# A nanobody against a Nocardia TetR family regulator

The target is a TetR family transcriptional regulator from Nocardia: MLIADSRASLLDAGERLIAERGVEVPLREIAAAAGHRNNSAVHYYFDSRHGLIETIVERRMNWLEERRMHLLATHEADGTAHEINTLVAMLADPILELITHDEVTHFGRFLEVVRAHPVIADPRRLAGTDRAAVRIIATRLAAALPQLTPRRRRQRLETMATVMFALMADYERTLEAGVRTPHPDDAAEITDMIVAMLTVPTHDTKAAKRRH

The starting binder is a nanobody of 125 residues: QVQLVESGGGLVQTGGSLRLSCAASGRTDGIILNGWFRQAPGKEREFVSSILPSSDVTFYANSVKGRFTISRDNAKNTVYLQMNSLKAEDTAVYYCAALDPNIYRKYGKGSSFYWGQGTQVTVSS

Computed backbone of the complex, before any changes:
Amino acid sequence: MLIADSRASLLDAGERLIAERGVEVPLREIAAAAGHRNNSAVHYYFDSRHGLIETIVERRMNWLEERRMHLLATHEADGTAHEINTLVAMLADPILELITHDEVTHFGRFLEVVRAHPVIADPRRLAGTDRAAVRIIATRLAAALPQLTPRRRRQRLETMATVMFALMADYERTLEAGVRTPHPDDAAEITDMIVAMLTVPTHDTKAAKRRH
Amino acid sequence: QVQLVESGGGLVQTGGSLRLSCAASGRTDGIILNGWFRQAPGKEREFVSSILPSSDVTFYANSVKGRFTISRDNAKNTVYLQMNSLKAEDTAVYYCAALDPNIYRKYGKGSSFYWGQGTQVTVSS
Repeated sequence: MLIADSRASLLDAGERLIAERGVEVPLREIAAAAGHRNNSAVHYYFDSRHGLIETIVERRMNWLEERRMHLLATHEADGTAHEINTLVAMLADPILELITHDEVTHFGRFLEVVRAHPVIADPRRLAGTDRAAVRIIATRLAAALPQLTPRRRRQRLETMATVMFALMADYERTLEAGVRTPHPDDAAEITDMIVAMLTVPTHDTKAAKRRH
Repeated sequence: QVQLVESGGGLVQTGGSLRLSCAASGRTDGIILNGWFRQAPGKEREFVSSILPSSDVTFYANSVKGRFTISRDNAKNTVYLQMNSLKAEDTAVYYCAALDPNIYRKYGKGSSFYWGQGTQVTVSS
């Protein structure tokens, strides 16, 4: 009862309070929100704020990786695994599925708050074998933008991540507020907006094509 | 090149057990031997179970949770699926899958997955 429930309740409270109040919310308030009388409960289970954030991210990213591996296998079987719309959907749809699950989550808003944290932003954290699916999808997305230099592809993919997290946070926020009800077209609309952003012409690229 | 060979299928009564094995051979360095799919006649191939390569976090389709257990032996490049409390709806050809995260660099637009030829599991009442 106590140990398993204690870790899970702290992860849920941490996700919620960081999403609502930012990364600097006092750890004692996370412990209190999880029903802990011990102000040091977060430190006991996770060692630090960084450890708590890392654990919240890792549990969700493991779930996303499985979903993305399944989607990648499916789209390779049907020959669509290199299409830009499909690649964006394989990144976005699992997040949308997670935040629209039966239980209310704060993960979309949490991701937006912590997007610059090393556990998400450090490319070395994506190099491991537990993130192979997301790495393959991102590499194929970069290859789907052949009109851009490698540096510009990387910049657009970083911008895409920022936009995607903001869209998911807004979606989740408006669901909780009762302003939005899930609609079957929502996933496709998010994918379309991100693809449009990724494929916007550059001024220099457009001018160069006209001269040649 | 990587070859995947499934074994351990067969005919079993409802409530029975089988243990599937998937052994990888060939150039296996960097290969992620990741899990199991199945395909019943007239149906699409569906996910059954997978295991993450470093953390050993496991995943199961809802229809098999509590009855199936995936495990891995990295020294043998082998993944196992222990199937208990088998039901008629578990009847299918079971395939293992391995991901090669580097194959796309070598061939550009090629597949990232290797598949075995499958092993038949038949559950009779």

Residues are numbered sequentially along each chain, without an antibody numbering scheme. All structures and outcomes here are computed, and none has been measured.

The site is mostly helical and has two parts. In the starting model, target residues from Asn62 to Glu76 meet the nanobody's framework, CDR2 and CDR3, while a second stretch, Thr129 to Arg140, meets all three CDRs. The target's nonpolar Met69, Leu72, Ala73 and Ile136 share this surface with its charged Glu66, Glu76, Asp130 and Arg140. Each variant is made from the best design so far, and every substitution is in the binder.

## CDR2 and CDR3 across the site

Phe59Leu changes a CDR2 ring that rests against target Asn62, Trp63 and Glu66. Swapping in leucine is predicted to leave a much weaker binder than the starting design. The variant has no reliable pose, so I can only infer that leucine is a poor replacement for the broad aromatic face.

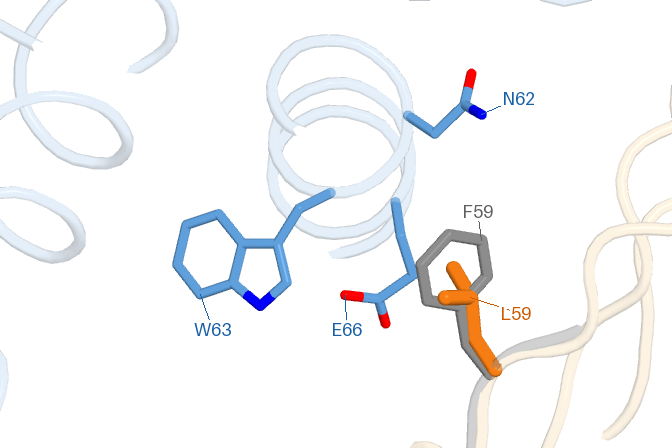
Phe59Leu is laid onto the earlier pose, with the old side chain in gray, the new one in orange, and target Asn62, Trp63 and Glu66 in blue. The close-ups each come from a single predicted structure, whose polar contacts are dashed; the text follows the consensus of the predictions, so the two can differ.

Tyr104Phe+Arg105Tyr+Ser112Leu alters CDR3. Tyr104 lies against target Ile136 and Thr139, Arg105 has no steady partner, and Ser112 hydrogen-bonds to target Glu76 and Arg140. According to the prediction, this variant binds far worse than the starting design, and its position on the target is uncertain. Losing the serine hydroxyl could matter, but the three substitutions cannot be judged separately.

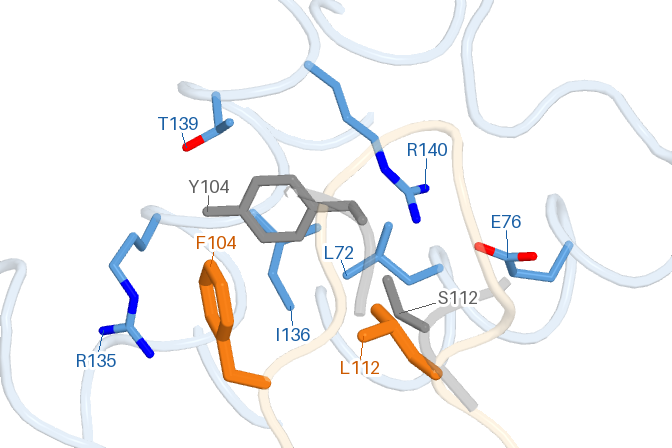
Ser112Leu and Tyr104Phe are shown with target Leu72, Glu76, Arg135, Ile136, Thr139 and Arg140.

Ser54Asn replaces a CDR2 serine that hydrogen-bonds to target Thr129 and, through the backbone, to target Asp130. From what the model says, it likely diminishes binding. No dependable new contacts emerge; perhaps the longer amide cannot reproduce the geometry of the short hydroxyl.

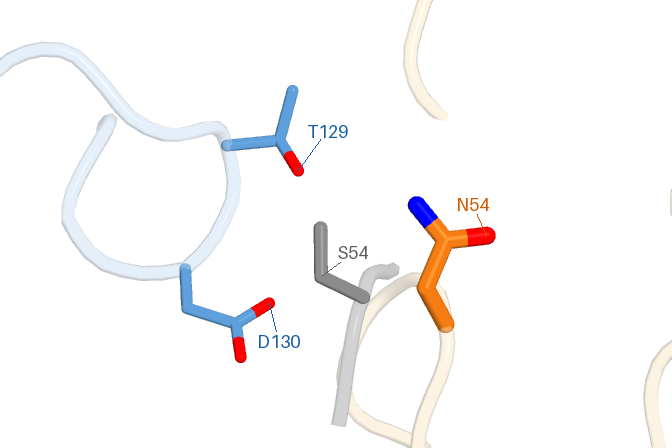
Ser54Asn is overlaid on the earlier pose beside target Thr129 and Asp130.

Ile32Val+Pro53Arg+Phe113Ile involves all three loops. Ile32 touches target Thr129, Pro53 meets target Thr129 and Asp130, and Phe113 covers target Leu72, Ala73 and Glu76. The binder bearing these substitutions is expected to stick less well than the starting design. It has no convincing placement, and either reduced packing or a looser CDR2 might be responsible.

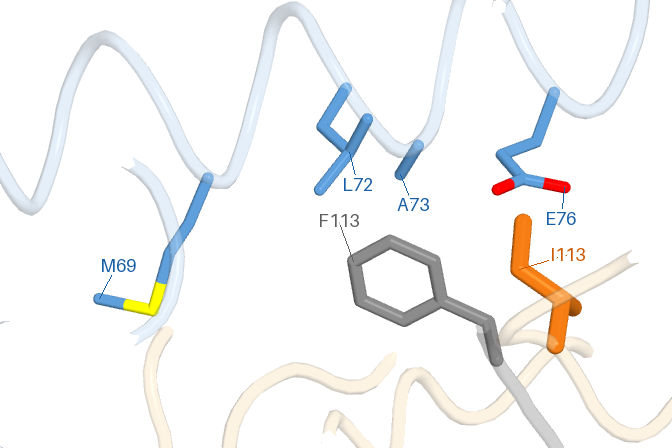
Phe113Ile is shown with target Met69, Leu72, Ala73 and Glu76.

## CDR3 around target Glu76 and Arg140

Ser112Glu puts an acid in place of the serine that bonds to target Glu76 and Arg140. When it is introduced into the starting design, predicted binding improves, making this the best design so far. Glu112 forms a salt bridge with target Arg140 and lies against target Ile136, so charge pairing is a plausible reason.

The whole pose also shifts, which may contribute. Binder Ile32 moves from target Thr129 to Met69, binder Phe37 reaches target Ala77, and binder Phe59 now sits on target His70. Glu112 is carried forward.

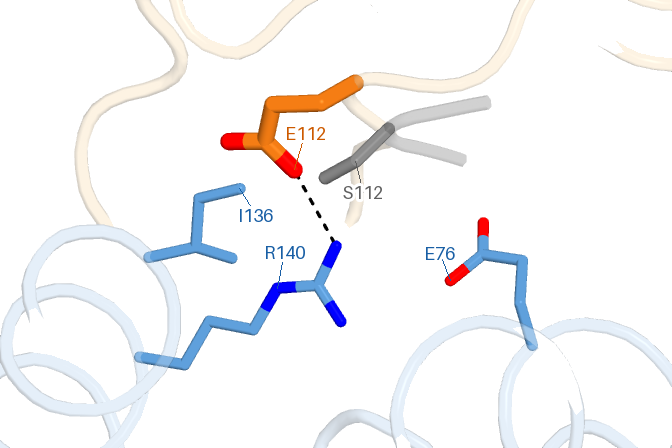
Ser112Glu is shown with target Glu76, Ile136 and Arg140.

Tyr104Phe+Glu112Leu+Phe113Leu changes that salt-bridging glutamate, the phenylalanine over target Leu72, Ala73 and Glu76, and a tyrosine with no steady contact in the shifted pose. When you put these into the binder, computed affinity falls sharply. The model cannot place the variant reliably. My inference is that nothing in this setting makes up for the lost salt bridge and aromatic packing.

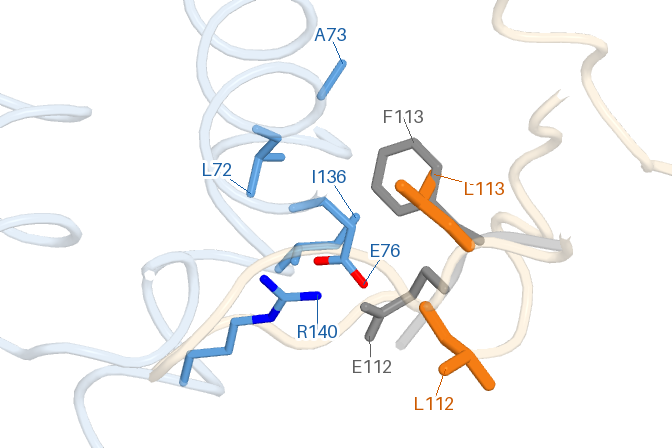
Phe113Leu and Glu112Leu are laid onto the earlier pose near target Leu72, Ala73, Glu76, Ile136 and Arg140.

## Along the CDR3 loop

In Leu99Ile+Pro101Asp+Gly108Gln, the most engaged of the old residues is Pro101, which rests on target Ala132 and makes a backbone hydrogen bond to target Arg135. Leu99 only grazes target Met69 and Ile136, as Gly108 does target His82 and Ala143. These swaps are predicted to give a far weaker binder than the Ser112Glu design, with no settled pose. Proline and glycine both strongly influence backbone shape, so replacing them may reshape the loop.

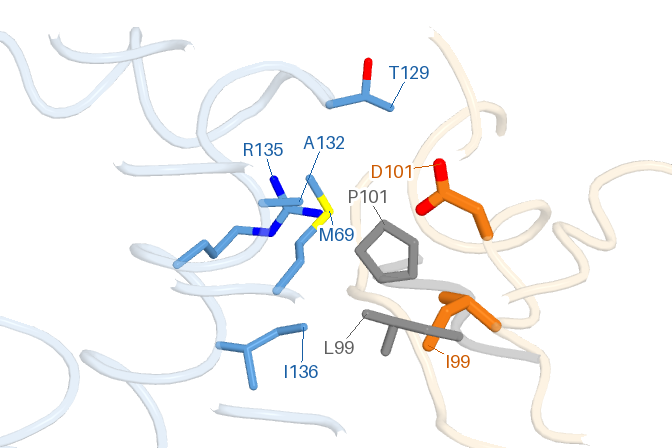
Leu99Ile and Pro101Asp are overlaid on the earlier pose with target Met69, Thr129, Ala132, Arg135 and Ile136.

Gly110Gln+Ser111Ile enlarges two small residues. The Gly110 backbone bonds to target His82, and Ser111 bonds to target Glu76. The prediction has this variant binding much worse than the best design so far. Its contacts are unresolved, but isoleucine has no hydroxyl to offer the carboxylate, and glutamine may restrict a backbone that needs glycine's freedom.

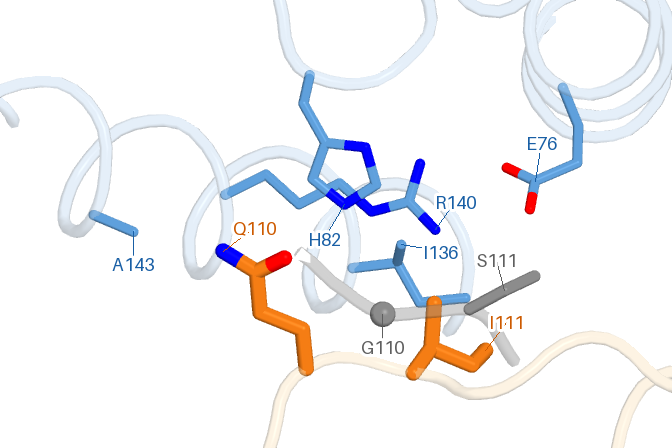
Ser111Ile and Gly110Gln are laid onto the earlier pose beside target Glu76, His82, Ile136, Arg140 and Ala143.

Leu99Met+Gly110Trp changes the same glycine, along with the leucine that brushes target Met69 and Ile136. Going by the model, the pair likely diminishes binding greatly. No trustworthy pose results. A bulky indole replacing glycine is a natural suspect, although the methionine cannot be excluded.

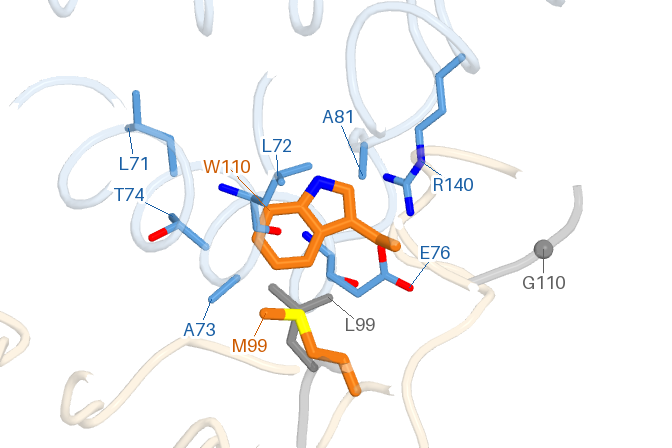
Gly110Trp and Leu99Met are overlaid on the earlier pose with target residues including Leu72, Ala73, Glu76 and Arg140.

Pro101Thr+Tyr107Ala replaces the proline beside target Ala132 and Arg135 and a tyrosine that just reaches target Ala143. This binder is expected to stick far less well than the best design so far. With its placement uncertain, contacts cannot explain the result, though the tyrosine might help support the loop itself.

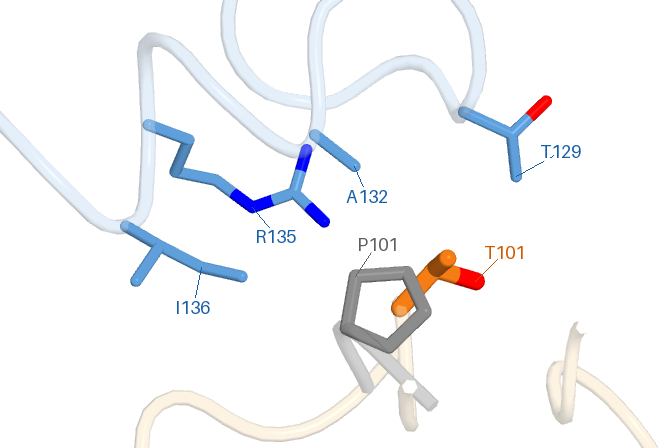
Pro101Thr is shown with target Thr129, Ala132, Arg135 and Ile136.

Phe59Ile+Tyr107Gly+Ser111Pro alters the ring on target His70, the tyrosine near target Ala143 and the serine bonded to target Glu76. With these introduced, modelled binding is greatly weakened, and no clear pose remains. Two rings and a hydrogen-bonding serine go at once, and any of those losses could contribute.

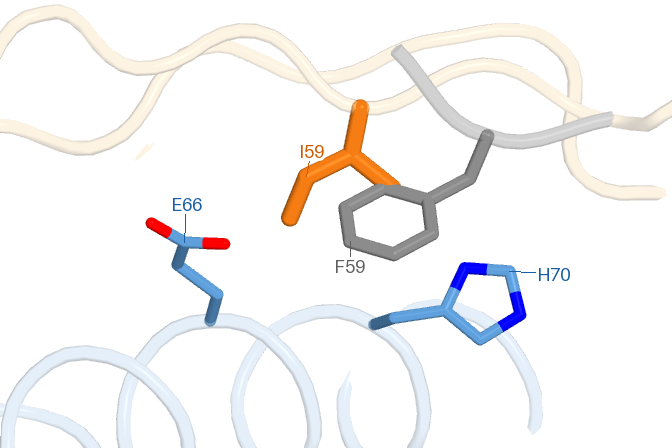
Phe59Ile is shown with target Glu66 and His70.

Leu99His+Tyr107Leu+Gly108Ala changes only light contacts: Leu99 with target Met69 and Ile136, Tyr107 with target Ala143, and Gly108 with target His82 and Ala143. Put these in, and predicted affinity drops steeply, so the Ser112Glu design stays in place. There is no firm pose to interpret. A polar histidine may suit those nonpolar neighbours badly, or the loop may change shape.

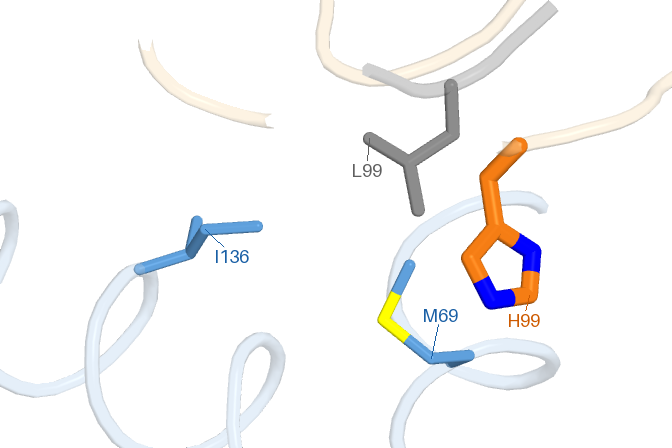
Leu99His is shown with target Met69 and Ile136.

## CDR2 near target Glu66 and CDR3 near target Ala132

Leu52Ile+Pro101Leu changes the leucine against target Glu66 and Met69 and the proline that meets target Ala132 and Arg135. Swapping in this pair is predicted to make a stronger binder, and it becomes the best design so far.

Ile52 keeps the same partners. Leu101 loses the backbone bond to target Arg135 but touches both Thr129 and Ala132 on the target. Elsewhere, binder Val57 picks up target Glu66, and binder Phe59 picks up target Arg67. Broader packing probably helps, though neither substitution can take the credit alone.

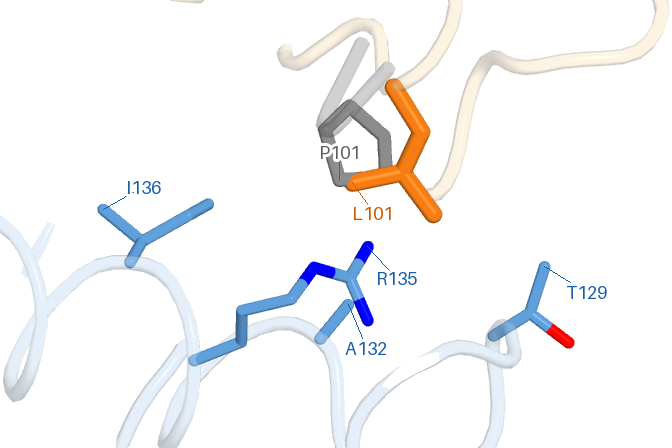
Pro101Leu is shown with target Thr129, Ala132, Arg135 and Ile136.

Ile52Asn+Phe59Met+Ser111Thr replaces the isoleucine on target Glu66 and Met69, the ring on target Arg67 and His70, and the serine bonded to target Glu76. According to the prediction, it binds far worse than the best design so far and is not kept.

The pose shifts. Asn52 hydrogen-bonds to target Glu66 but leaves Met69, Met59 lies along target Trp63, Glu66 and Arg67, and Thr111 only skims target Glu76 and Arg140. Binder Trp115 gains target Ala73, while binder Leu33, Phe37 and Ser55 lose their contacts with target Ala73, Ala77 and Glu66, respectively. The new hydrogen bonds apparently do not repay those losses.

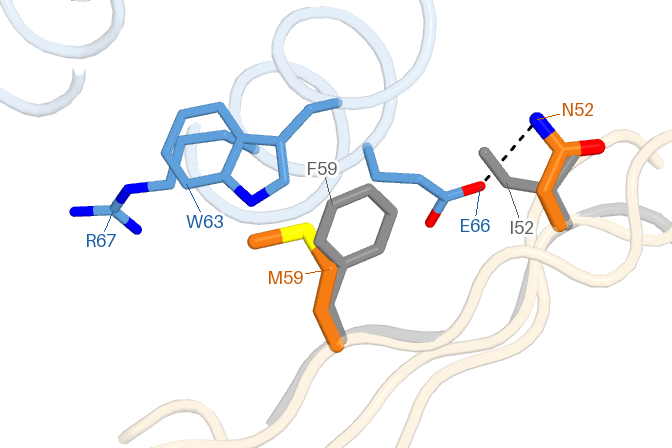
Phe59Met and Ile52Asn are shown with target Trp63, Glu66 and Arg67, with the old binder laid onto the new pose.

## CDR3 between target Ala73 and Ile136

Tyr104Phe+Glu112Leu+Phe113Leu is now made in the design carrying Ile52 and Leu101. Beforehand, Tyr104 has no steady partner, Glu112 touches target Ile136 and pairs with target Arg140, and Phe113 covers target Leu72, Ala73 and Glu76. From what the model says, the set likely enhances binding, and it is kept.

Phe104 settles on target Ile136 and Thr139. Leu112 lies against target Glu76 and Ile136, with a backbone hydrogen bond to that glutamate, and Leu113 meets target Ala73, Glu76 and Ala77. Binder Leu33 and Ser50 gain target His70, and binder Leu99 gains target Ala73 as binder Phe37 loses it. Nonpolar packing seems to outweigh the salt bridge here. The same substitutions were strongly disfavored before Leu52Ile+Pro101Leu, so that pair may position the loops to use them.

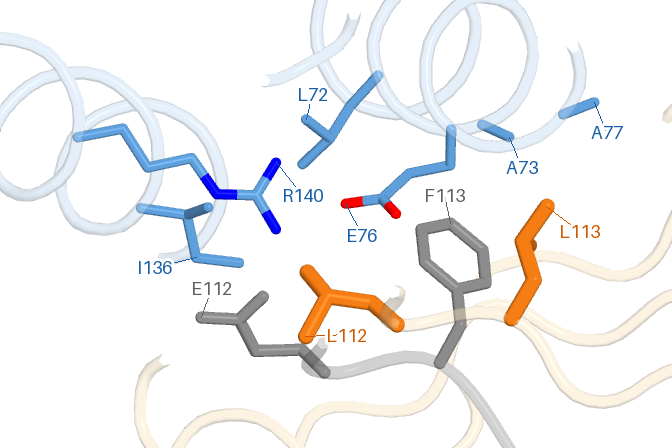
Phe113Leu and Glu112Leu are shown with target Leu72, Ala73, Glu76, Ala77, Ile136 and Arg140.

## The whole interface

The best design overall is Leu52Ile+Pro101Leu+Tyr104Phe+Ser112Leu+Phe113Leu relative to the start. It is predicted to bind far better than the starting nanobody, with a confidently modelled interface.

Its sequence is: QVQLVESGGGLVQTGGSLRLSCAASGRTDGIILNGWFRQAPGKEREFVSSIIPSSDVTFYANSVKGRFTISRDNAKNTVYLQMNSLKAEDTAVYYCAALDLNIFRKYGKGSLLYWGQGTQVTVSS

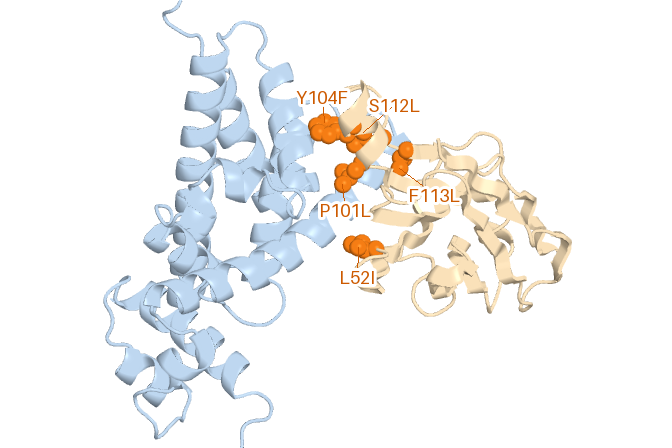
The final complex shows the target in pale blue and the binder in pale orange, with side chains that differ from the start as orange spheres.

The predictions favor a nonpolar CDR3 spanning both parts of the site. Binder Leu101 covers target Ala132, binder Phe104 and Leu112 share target Ile136, and binder Leu99 and Leu113 share target Ala73. Small residues supply the polar anchors: the Gly110 backbone bonds to target Arg140, and Ser111 to target Glu76. Binder Arg105 sits near the like-charged target Arg135, a possible liability that no variant isolates.

Along the target helix from Glu66 to Ala77, the favored binder has an aliphatic residue at 52 and an aromatic ring at 59. Its Ser50 and Ser55 hydrogen-bond to target His70 and Glu66, respectively. CDR1 Ile32 and Leu33, CDR2 Val57, and framework Phe37, Phe47 and Trp115 complete the packing.

The predictions argue most directly against Phe59Leu and Ser54Asn, each tried alone in the starting design. They also discourage a polar residue at 52 or 101 and replacement of Leu99, Tyr107, Gly108, Gly110 or Ser111, although that evidence comes only from combined substitutions. At 112 the preference depends on context: glutamate is favored over serine in the starting loop, while leucine, together with Phe104 and Leu113, is favored only once Ile52 and Leu101 are present.